Engineer: The site on this NUDIX hydrolase from Aeriscardovia sp. poses a mixed chemical problem: a helix presents nonpolar side chains among charged ones, next to a strand bearing aromatic rings. How does an 82-residue minibinder cover such a surface?

The target sequence is: MKYFEKLARKMNIEGEIDMEAKPSTLEDEEVYRCSIFSVHKKLIALPKKDGGREVIRREIVDHLPGVICLVHDLDTDSYLVEMEYRVGPGNFVFGLPAGLVERGETPLETAKREVEEETGVRPGKIEEIEQYGAFYASEGASNDKAYLFALHVSDIENLPLRPDAGEFIKSAWVSFEEMLSLPIKNASSALLVRNEEVRRRGGQIL

The starting binder is: HRRGRGDDDDEEDREEAAFRIQLNFALVQNFIQLGYVDEDDDEVFDLTEAAAIALQRYGPHSPEARAAESAFLDALARRRAR

Predicted starting complex, target first:
């Protein structure tokens, strides 16, 4: 039995709620909708150890999943970074290429499409792909989930940007040390950069 | 208390240290999820704690923090390479 499972059993010894039992959704009311998310009120049943239920109310942002992509050009040993307005900080911030998963796309297909659309970069060859998993951005209030990719590429083709796409996002190629110095505050993007730091330490000998 | 050039630099250093501590813990959790690190890997957890202590006590630009973080990252690199 994994350590986490043993810990969960220990934490479940006391109290009326059975934290090893799966909660269920009793009601789900959509109260707002825009193009990229909706807001819902939910009633959720938490199982009790005695067979009863505790009913709680929660509000949640139902968000399309996204991708964040670290793009490494093996020909120049440089990384693709962006600057874009983000409504959360209310400012232009540094980040990595990112976008929402569209209907009928895999997250990897989304990552490739968003890199090209936002930066004009099309790899001639993808030599290696890391997928570091998917992460919730704010799980107490949203199901917003980001898939994290690193693409190690060569033979890059630089395409002209479409007028609307390029006007609000600027990109640049930077060295690894320059990327480390950027004030990237998005947790998922920072995790991608840190994973690449670890990869470089282990891969420099191989 | 050792600090750089002024009080604004000290506050920036404290904020940077806190962010890097949280990032290092998140990295270990990610490595556990990916299967690179076992949940009971005492060396990795000891190095994570040592890096957190060094960052908090000496600041993110100190030789102590650099050494502790380097040892932490090297240990993770060894697990990834297995």

Analyst: Every structure and binding outcome here is computed, and none is measured. In the starting model, binder helices 1 and 3 lie against the target helix that carries L191, R194, V198 and R201. Helix 1 also reaches target Y132, and a binder loop meets target Y3. All mutations are in the binder, and each mutant is compared with the working design, meaning the best so far.

Engineer: Rank the mutant with L34G, L73M, L76D and R80I against the starting design. Which is predicted to bind more strongly?

Analyst: The starting design, by far. Its L34 rests on target Y132, L73 and L76 cover the target helix, and R80 forms a salt bridge with target E130. The mutant has no reliable pose. Lost packing, a lost charge pair or a carboxylate beside the target's nonpolar V198 could each contribute.

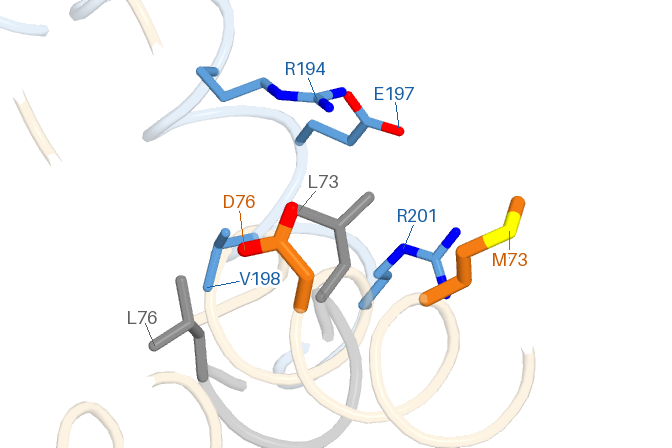
L73M and L76D are overlaid on the earlier pose near target R194, V198 and R201, with old side chains gray, new ones orange and target residues blue. Here and below, any dashes link polar atoms that lie close in one sampled model; the text goes by what most predictions agree on, which may be fewer bonds.

Engineer: How do A26P and L34Y alter the interaction?

Analyst: It is predicted to be greatly diminished, and the binder cannot be placed with confidence. Binder A26 only grazes target L191, but proline lacks the amide hydrogen a helix needs and may distort helix 1. Tyrosine at 34 might also crowd target Y132.

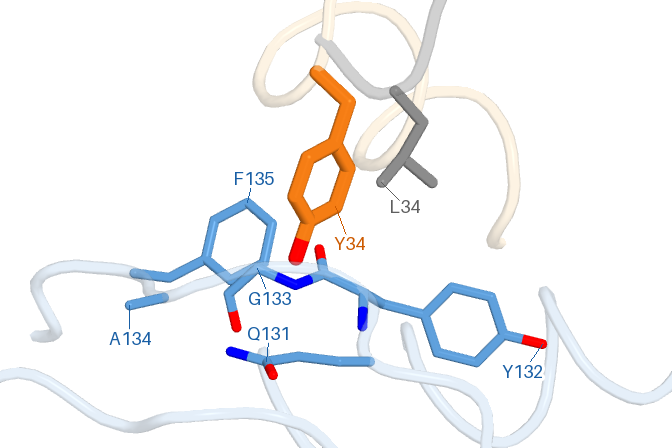
L34Y is superimposed on the earlier pose beside target Q131, Y132 and F135.

Engineer: Were the binder to carry L34R, E39I, E69R and A77E, how would it fare?

Analyst: Likely far worse, with no dependable pose. Binder E69 normally pairs with target R194, so arginine there could turn attraction into repulsion. The other mutations change residues that sit against target Y132, Y3 and R201, so the cause cannot be isolated.

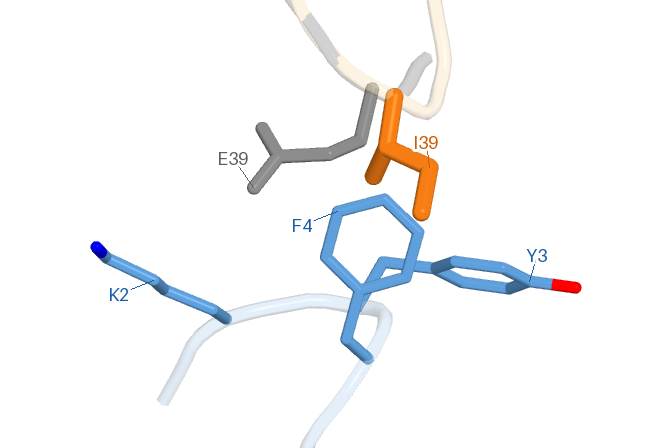
E39I is laid onto the earlier pose near target K2, Y3 and F4.

Engineer: Can I32K with D74E be regarded as beneficial?

Analyst: No, the pair is predicted to be detrimental. Binder position 32, in helix 1, has no steady target contact either way, and E74 in helix 3 keeps the salt bridge that D74 makes with target R201. The contacts do not explain this loss.

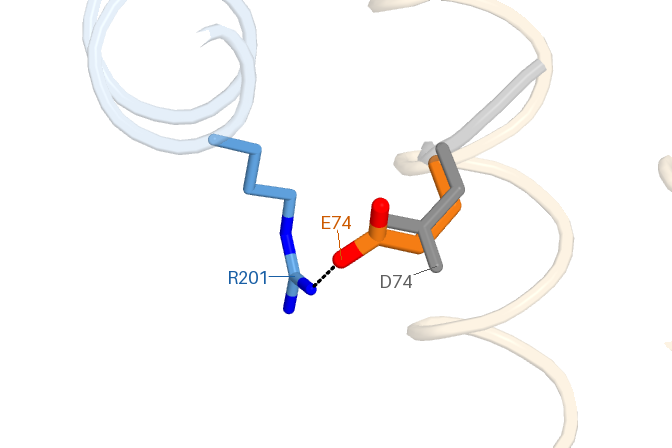
D74E is shown with target R201.

Engineer: Would the L23Y and S70Y mutant be expected to bind less well?

Analyst: Yes, far less well in the prediction, which finds no convincing placement. Binder L23 nestles against target A190 and R194, while binder S70 hydrogen-bonds to target R201. Aromatic rings may be too bulky for one or both spaces.

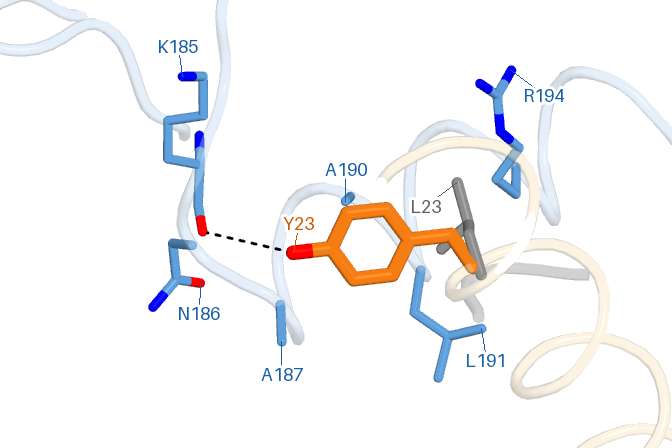
L23Y is overlaid on the earlier pose among target A187, A190, L191 and R194.

Engineer: How does the mutant with L23M, A26Q, L27Y and R80K compare in predicted affinity?

Analyst: It is predicted to fall far short, and its pose is uncertain. Binder L27 fits against target L191, R194 and N195, with L23 and A26 nearby on helix 1. Longer or bulkier side chains may overfill this patch, and lysine may not reproduce binder R80's pairing with target E130.

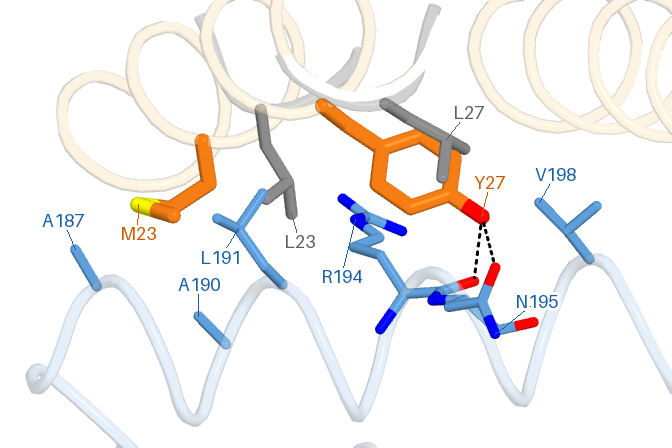
L27Y and L23M are superimposed on the earlier pose near target A190, L191, R194 and N195.

Engineer: Which is modelled to bind more strongly, A26D with L73A or the working design?

Analyst: The working design is modelled as stronger. Binder D26 brushes target L191, as alanine does. In helix 3, L73 spans target R194, E197 and R201, but A73 reaches only R201. Charged side chains have hydrocarbon stems that leucine can cover, so lost packing may matter, as may the new charge at 26.

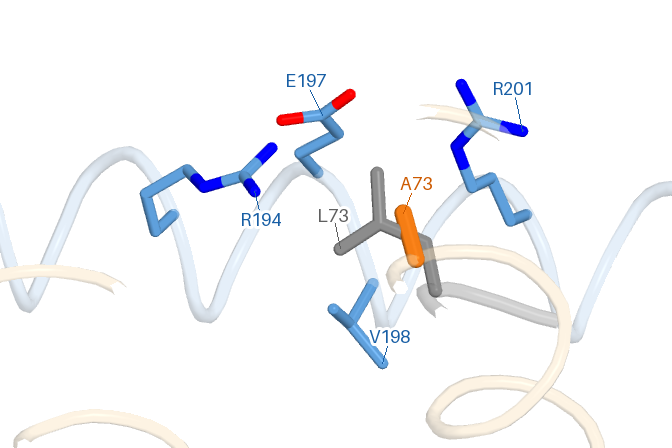
L73A is shown facing target R194, E197 and R201.

Engineer: What do E39Y and R80A do to the interaction?

Analyst: They diminish it in the prediction. In the binder loop, Y39 keeps the contact with target Y3 and adds target F4. However, binder A80 loses both the salt bridge to target E130 and the packing on target R199, which may outweigh the added aromatic contact.

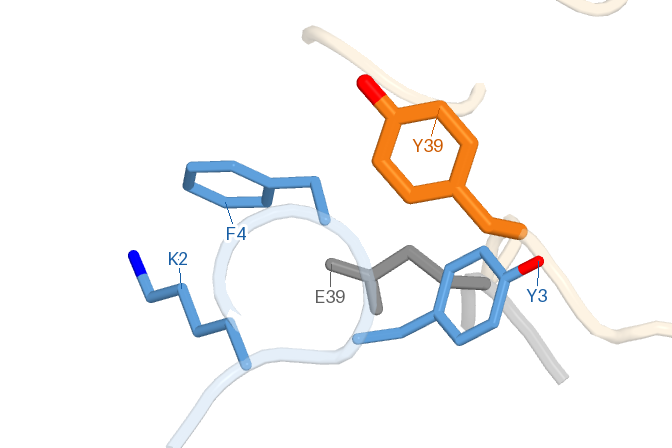
E39Y is shown beside target K2, Y3 and F4.

Engineer: How would a binder carrying L34I and E39R fare?

Analyst: Likely worse than the working design. Binder I34 still touches target Y132 and binder R39 still touches target Y3, so the contacts offer no clear explanation. Isoleucine's different branching or the reversed loop charge could be responsible.

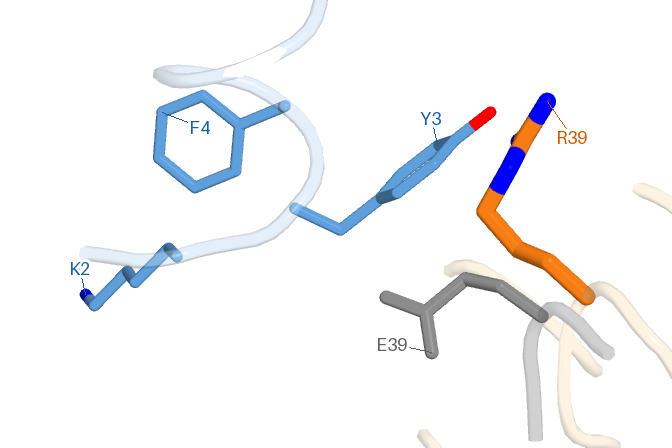
E39R is shown beside target K2, Y3 and F4.

Engineer: Are R20Q, F25Q, E39D and A71R beneficial together?

Analyst: Yes, they are predicted to be beneficial, and all four enter the working design. In helix 1, R20 holds a positive charge near target R194, whereas neutral Q20 hydrogen-bonds to it. Binder D39 stays against target Y3 and gains a hydrogen bond to its backbone. Binder positions 25 and 71 make no lasting target contact before or after. Relieved repulsion and new hydrogen bonds are plausible reasons, but no mutation is isolated.

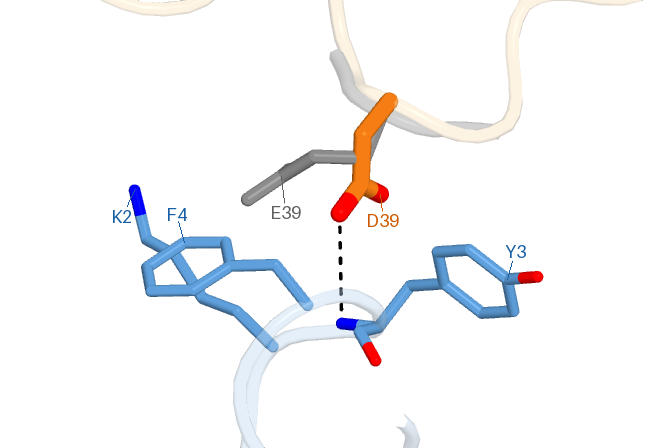
E39D is shown beside target K2, Y3 and F4.

Engineer: Would L34I, S70A, D74N and L76P weaken predicted binding relative to this working design?

Analyst: Yes, predicted binding is much weaker, with no trustworthy pose. Alanine cannot make binder S70's hydrogen bond to target R201, nor asparagine binder D74's salt bridge to it. Proline replaces a leucine lying on target V198 and may bend helix 3, while L34I reshapes the side chain facing target Y132.

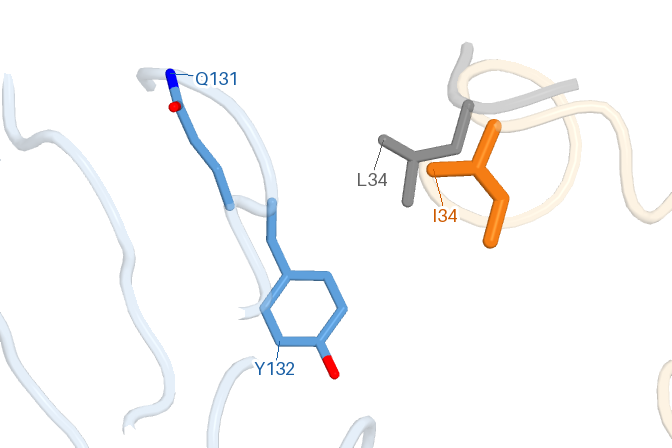
L34I is laid onto the earlier pose near target Q131 and Y132.

Engineer: How does E69L with A81N compare in computed affinity?

Analyst: Its computed affinity falls short of the working design's. Binder L69 only skims target R194, where glutamate forms a salt bridge. Near the end of helix 3, N81 gains packing and a backbone hydrogen bond at target G202, which apparently fail to compensate.

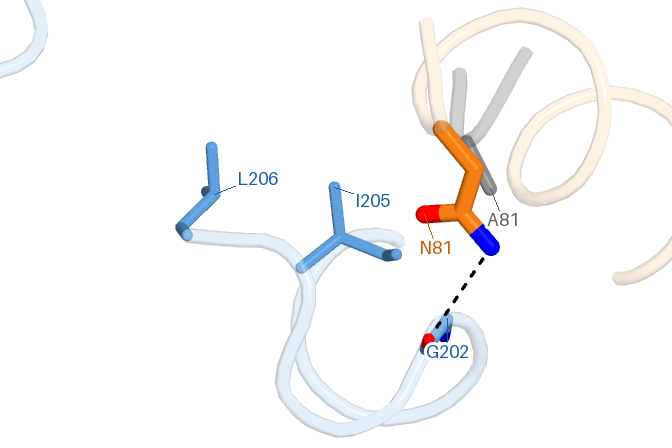
A81N is shown with target G202, I205 and L206.

Engineer: Rank the mutant with F19H, L23S, A26V and L27A against the working design.

Analyst: The working design is predicted to bind far more strongly. Its F19, L23 and L27 form a nonpolar stripe along helix 1, covering target A190, L191 and R194, with binder A26 at the edge. The mutant has no well-defined pose, plausibly because that stripe becomes smaller and more polar.

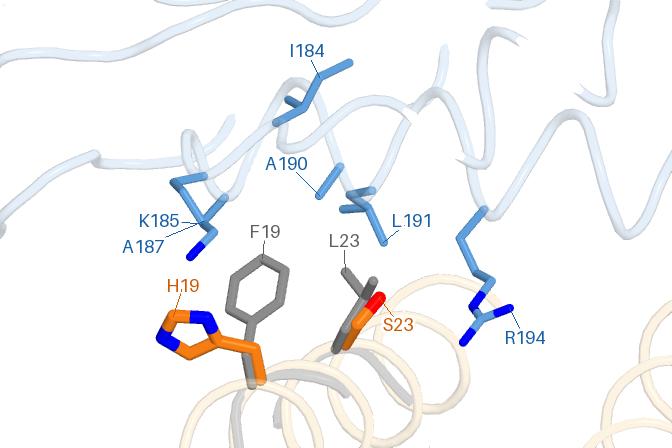
L23S and F19H are overlaid on the earlier pose near target A190, L191 and R194.

Engineer: How do R57Q and A81N alter the interaction?

Analyst: They leave it about the same in the prediction, and neither is kept. Binder position 57, in helix 2, has no steady target partner either way. Binder N81 again engages target G202, and binder D39 picks up target F4, so added contacts need not mean improvement. This also points to E69L as the likelier liability in the earlier pairing with A81N.

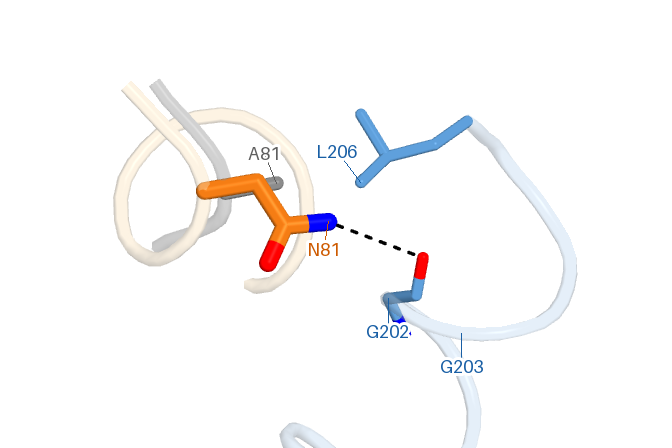
A81N is shown with target G202, G203 and L206.

Engineer: Were the binder to carry E69Q and L73Q, how would it do?

Analyst: Likely far worse, and its placement is unresolved. Glutamine resembles binder E69 in size but lacks the charge that pairs with target R194. At 73, it puts a polar amide where leucine lies across target E197 and R201. Both changes may loosen helix 3's hold.

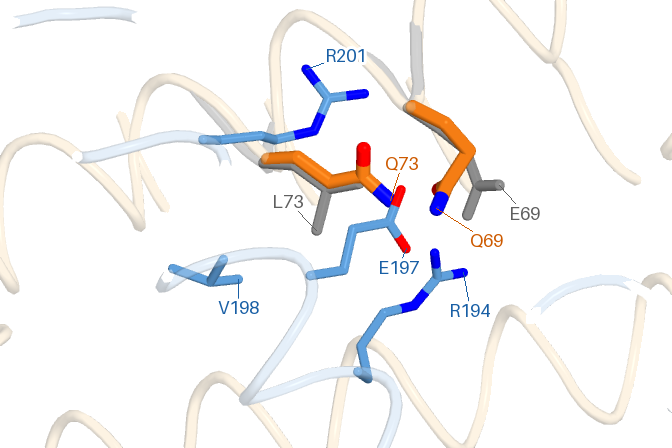
L73Q and E69Q are superimposed on the earlier pose near target R194, E197 and R201.

Engineer: Can L34V with E69N be considered beneficial?

Analyst: No, the prediction is that it is detrimental. The shorter binder V34 loses steady contact with target Y132, as does binder N69 with target R194. Binder N30 now leans on target Y132, seemingly without making up the difference.

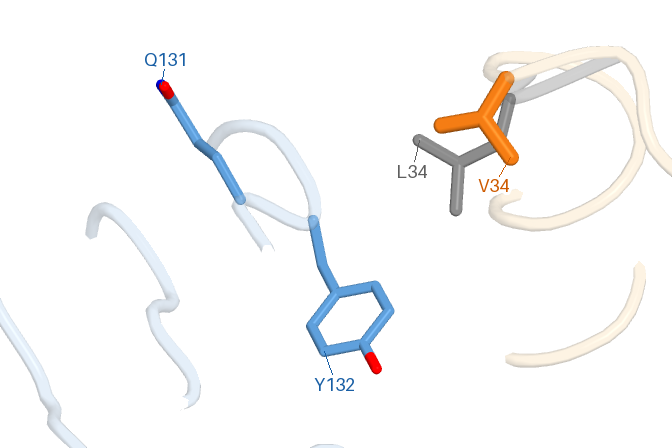
L34V is shown beside target Q131 and Y132.

Engineer: Would L27Q with R80Q be expected to bind less well?

Analyst: Yes, it is expected to bind far less well, and no credible pose emerges. L27Q brings a polar group into helix 1's packing against target L191, R194 and N195. R80Q removes the charge that pairs with target E130. Their shares of the loss cannot be separated.

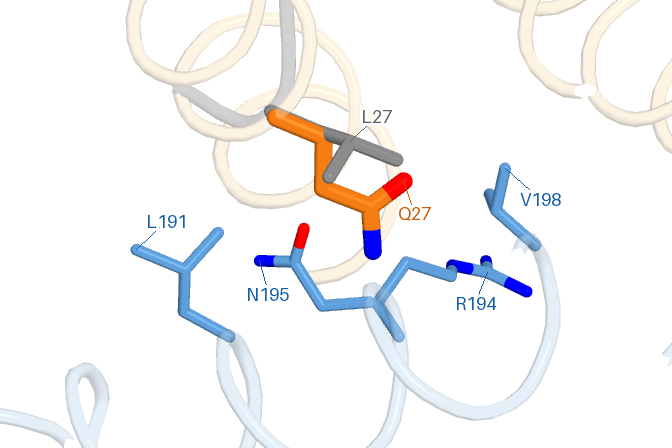
L27Q is laid onto the earlier pose among target L191, R194, N195 and V198.

Engineer: How does N24S with A51Y compare in predicted affinity?

Analyst: It is predicted to outperform the working design, and both mutations are kept. In helix 2, A51 has no steady target contact, but Y51 reaches target R194 with a hydrogen bond. Binder S24 gives up asparagine's marginal touch on that arginine and might make room for the ring, though neither mutation is tested alone. The gain comes despite binder E69 now lying near the like-charged target E197.

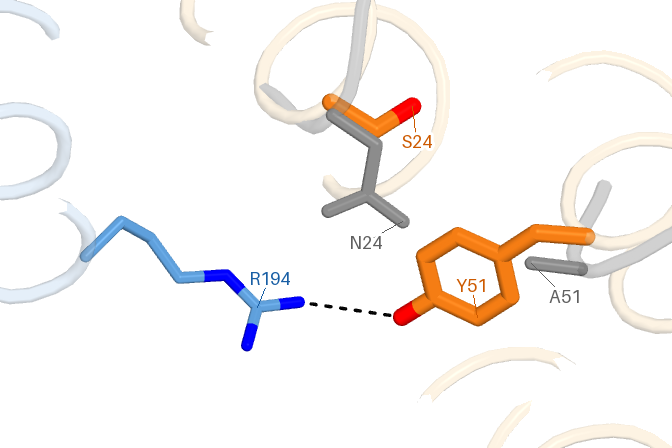
A51Y and N24S are shown with target R194.

Engineer: Which design is best overall?

Analyst: The one carrying R20Q, N24S, F25Q, E39D, A51Y and A71R. It is predicted to bind far better than the start, with a confidently modelled interface.

Its sequence is: HRRGRGDDDDEEDREEAAFQIQLSQALVQNFIQLGYVDDDDDEVFDLTEAYAIALQRYGPHSPEARAAESRFLDALARRRAR

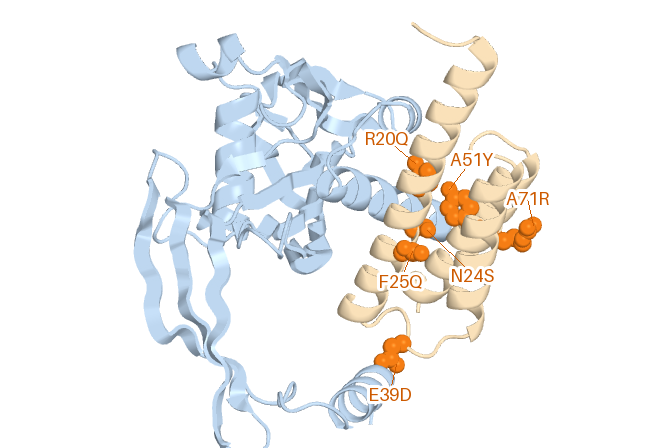
The whole final complex is shown with the target pale blue, the binder pale orange and side chains that differ from the start as orange spheres.

Engineer: What does this target want from a binder?

Analyst: The predictions favor nonpolar packing bordered by matched polar groups, although the mutations come in sets, so individual preferences are inferred. Binder F19, L23, L27, F31, L73 and L76 cover the target helix, and binder L34 covers target Y132. No mutant replacing any of those leucines comes out ahead. Binder N30, never varied, hydrogen-bonds to target N195 and the backbone of target Y132.

Around target R194, the favored arrangement is an acid at binder 69 with neutral hydrogen-bond partners, Q20 and Y51. Binder S70 and D74 meet target R201, and binder R80 pairs with target E130. In the final model, binder E16 also pairs with target K185, and the loop's short D39 hydrogen-bonds to the backbone of target F4.

The predictions argue against proline in the contacting helices, positive charge beside target R194, and giving up the charges at binder 69 and 80. They also disfavor shrinking the packing leucines or exchanging them for polar or bulky aromatic side chains.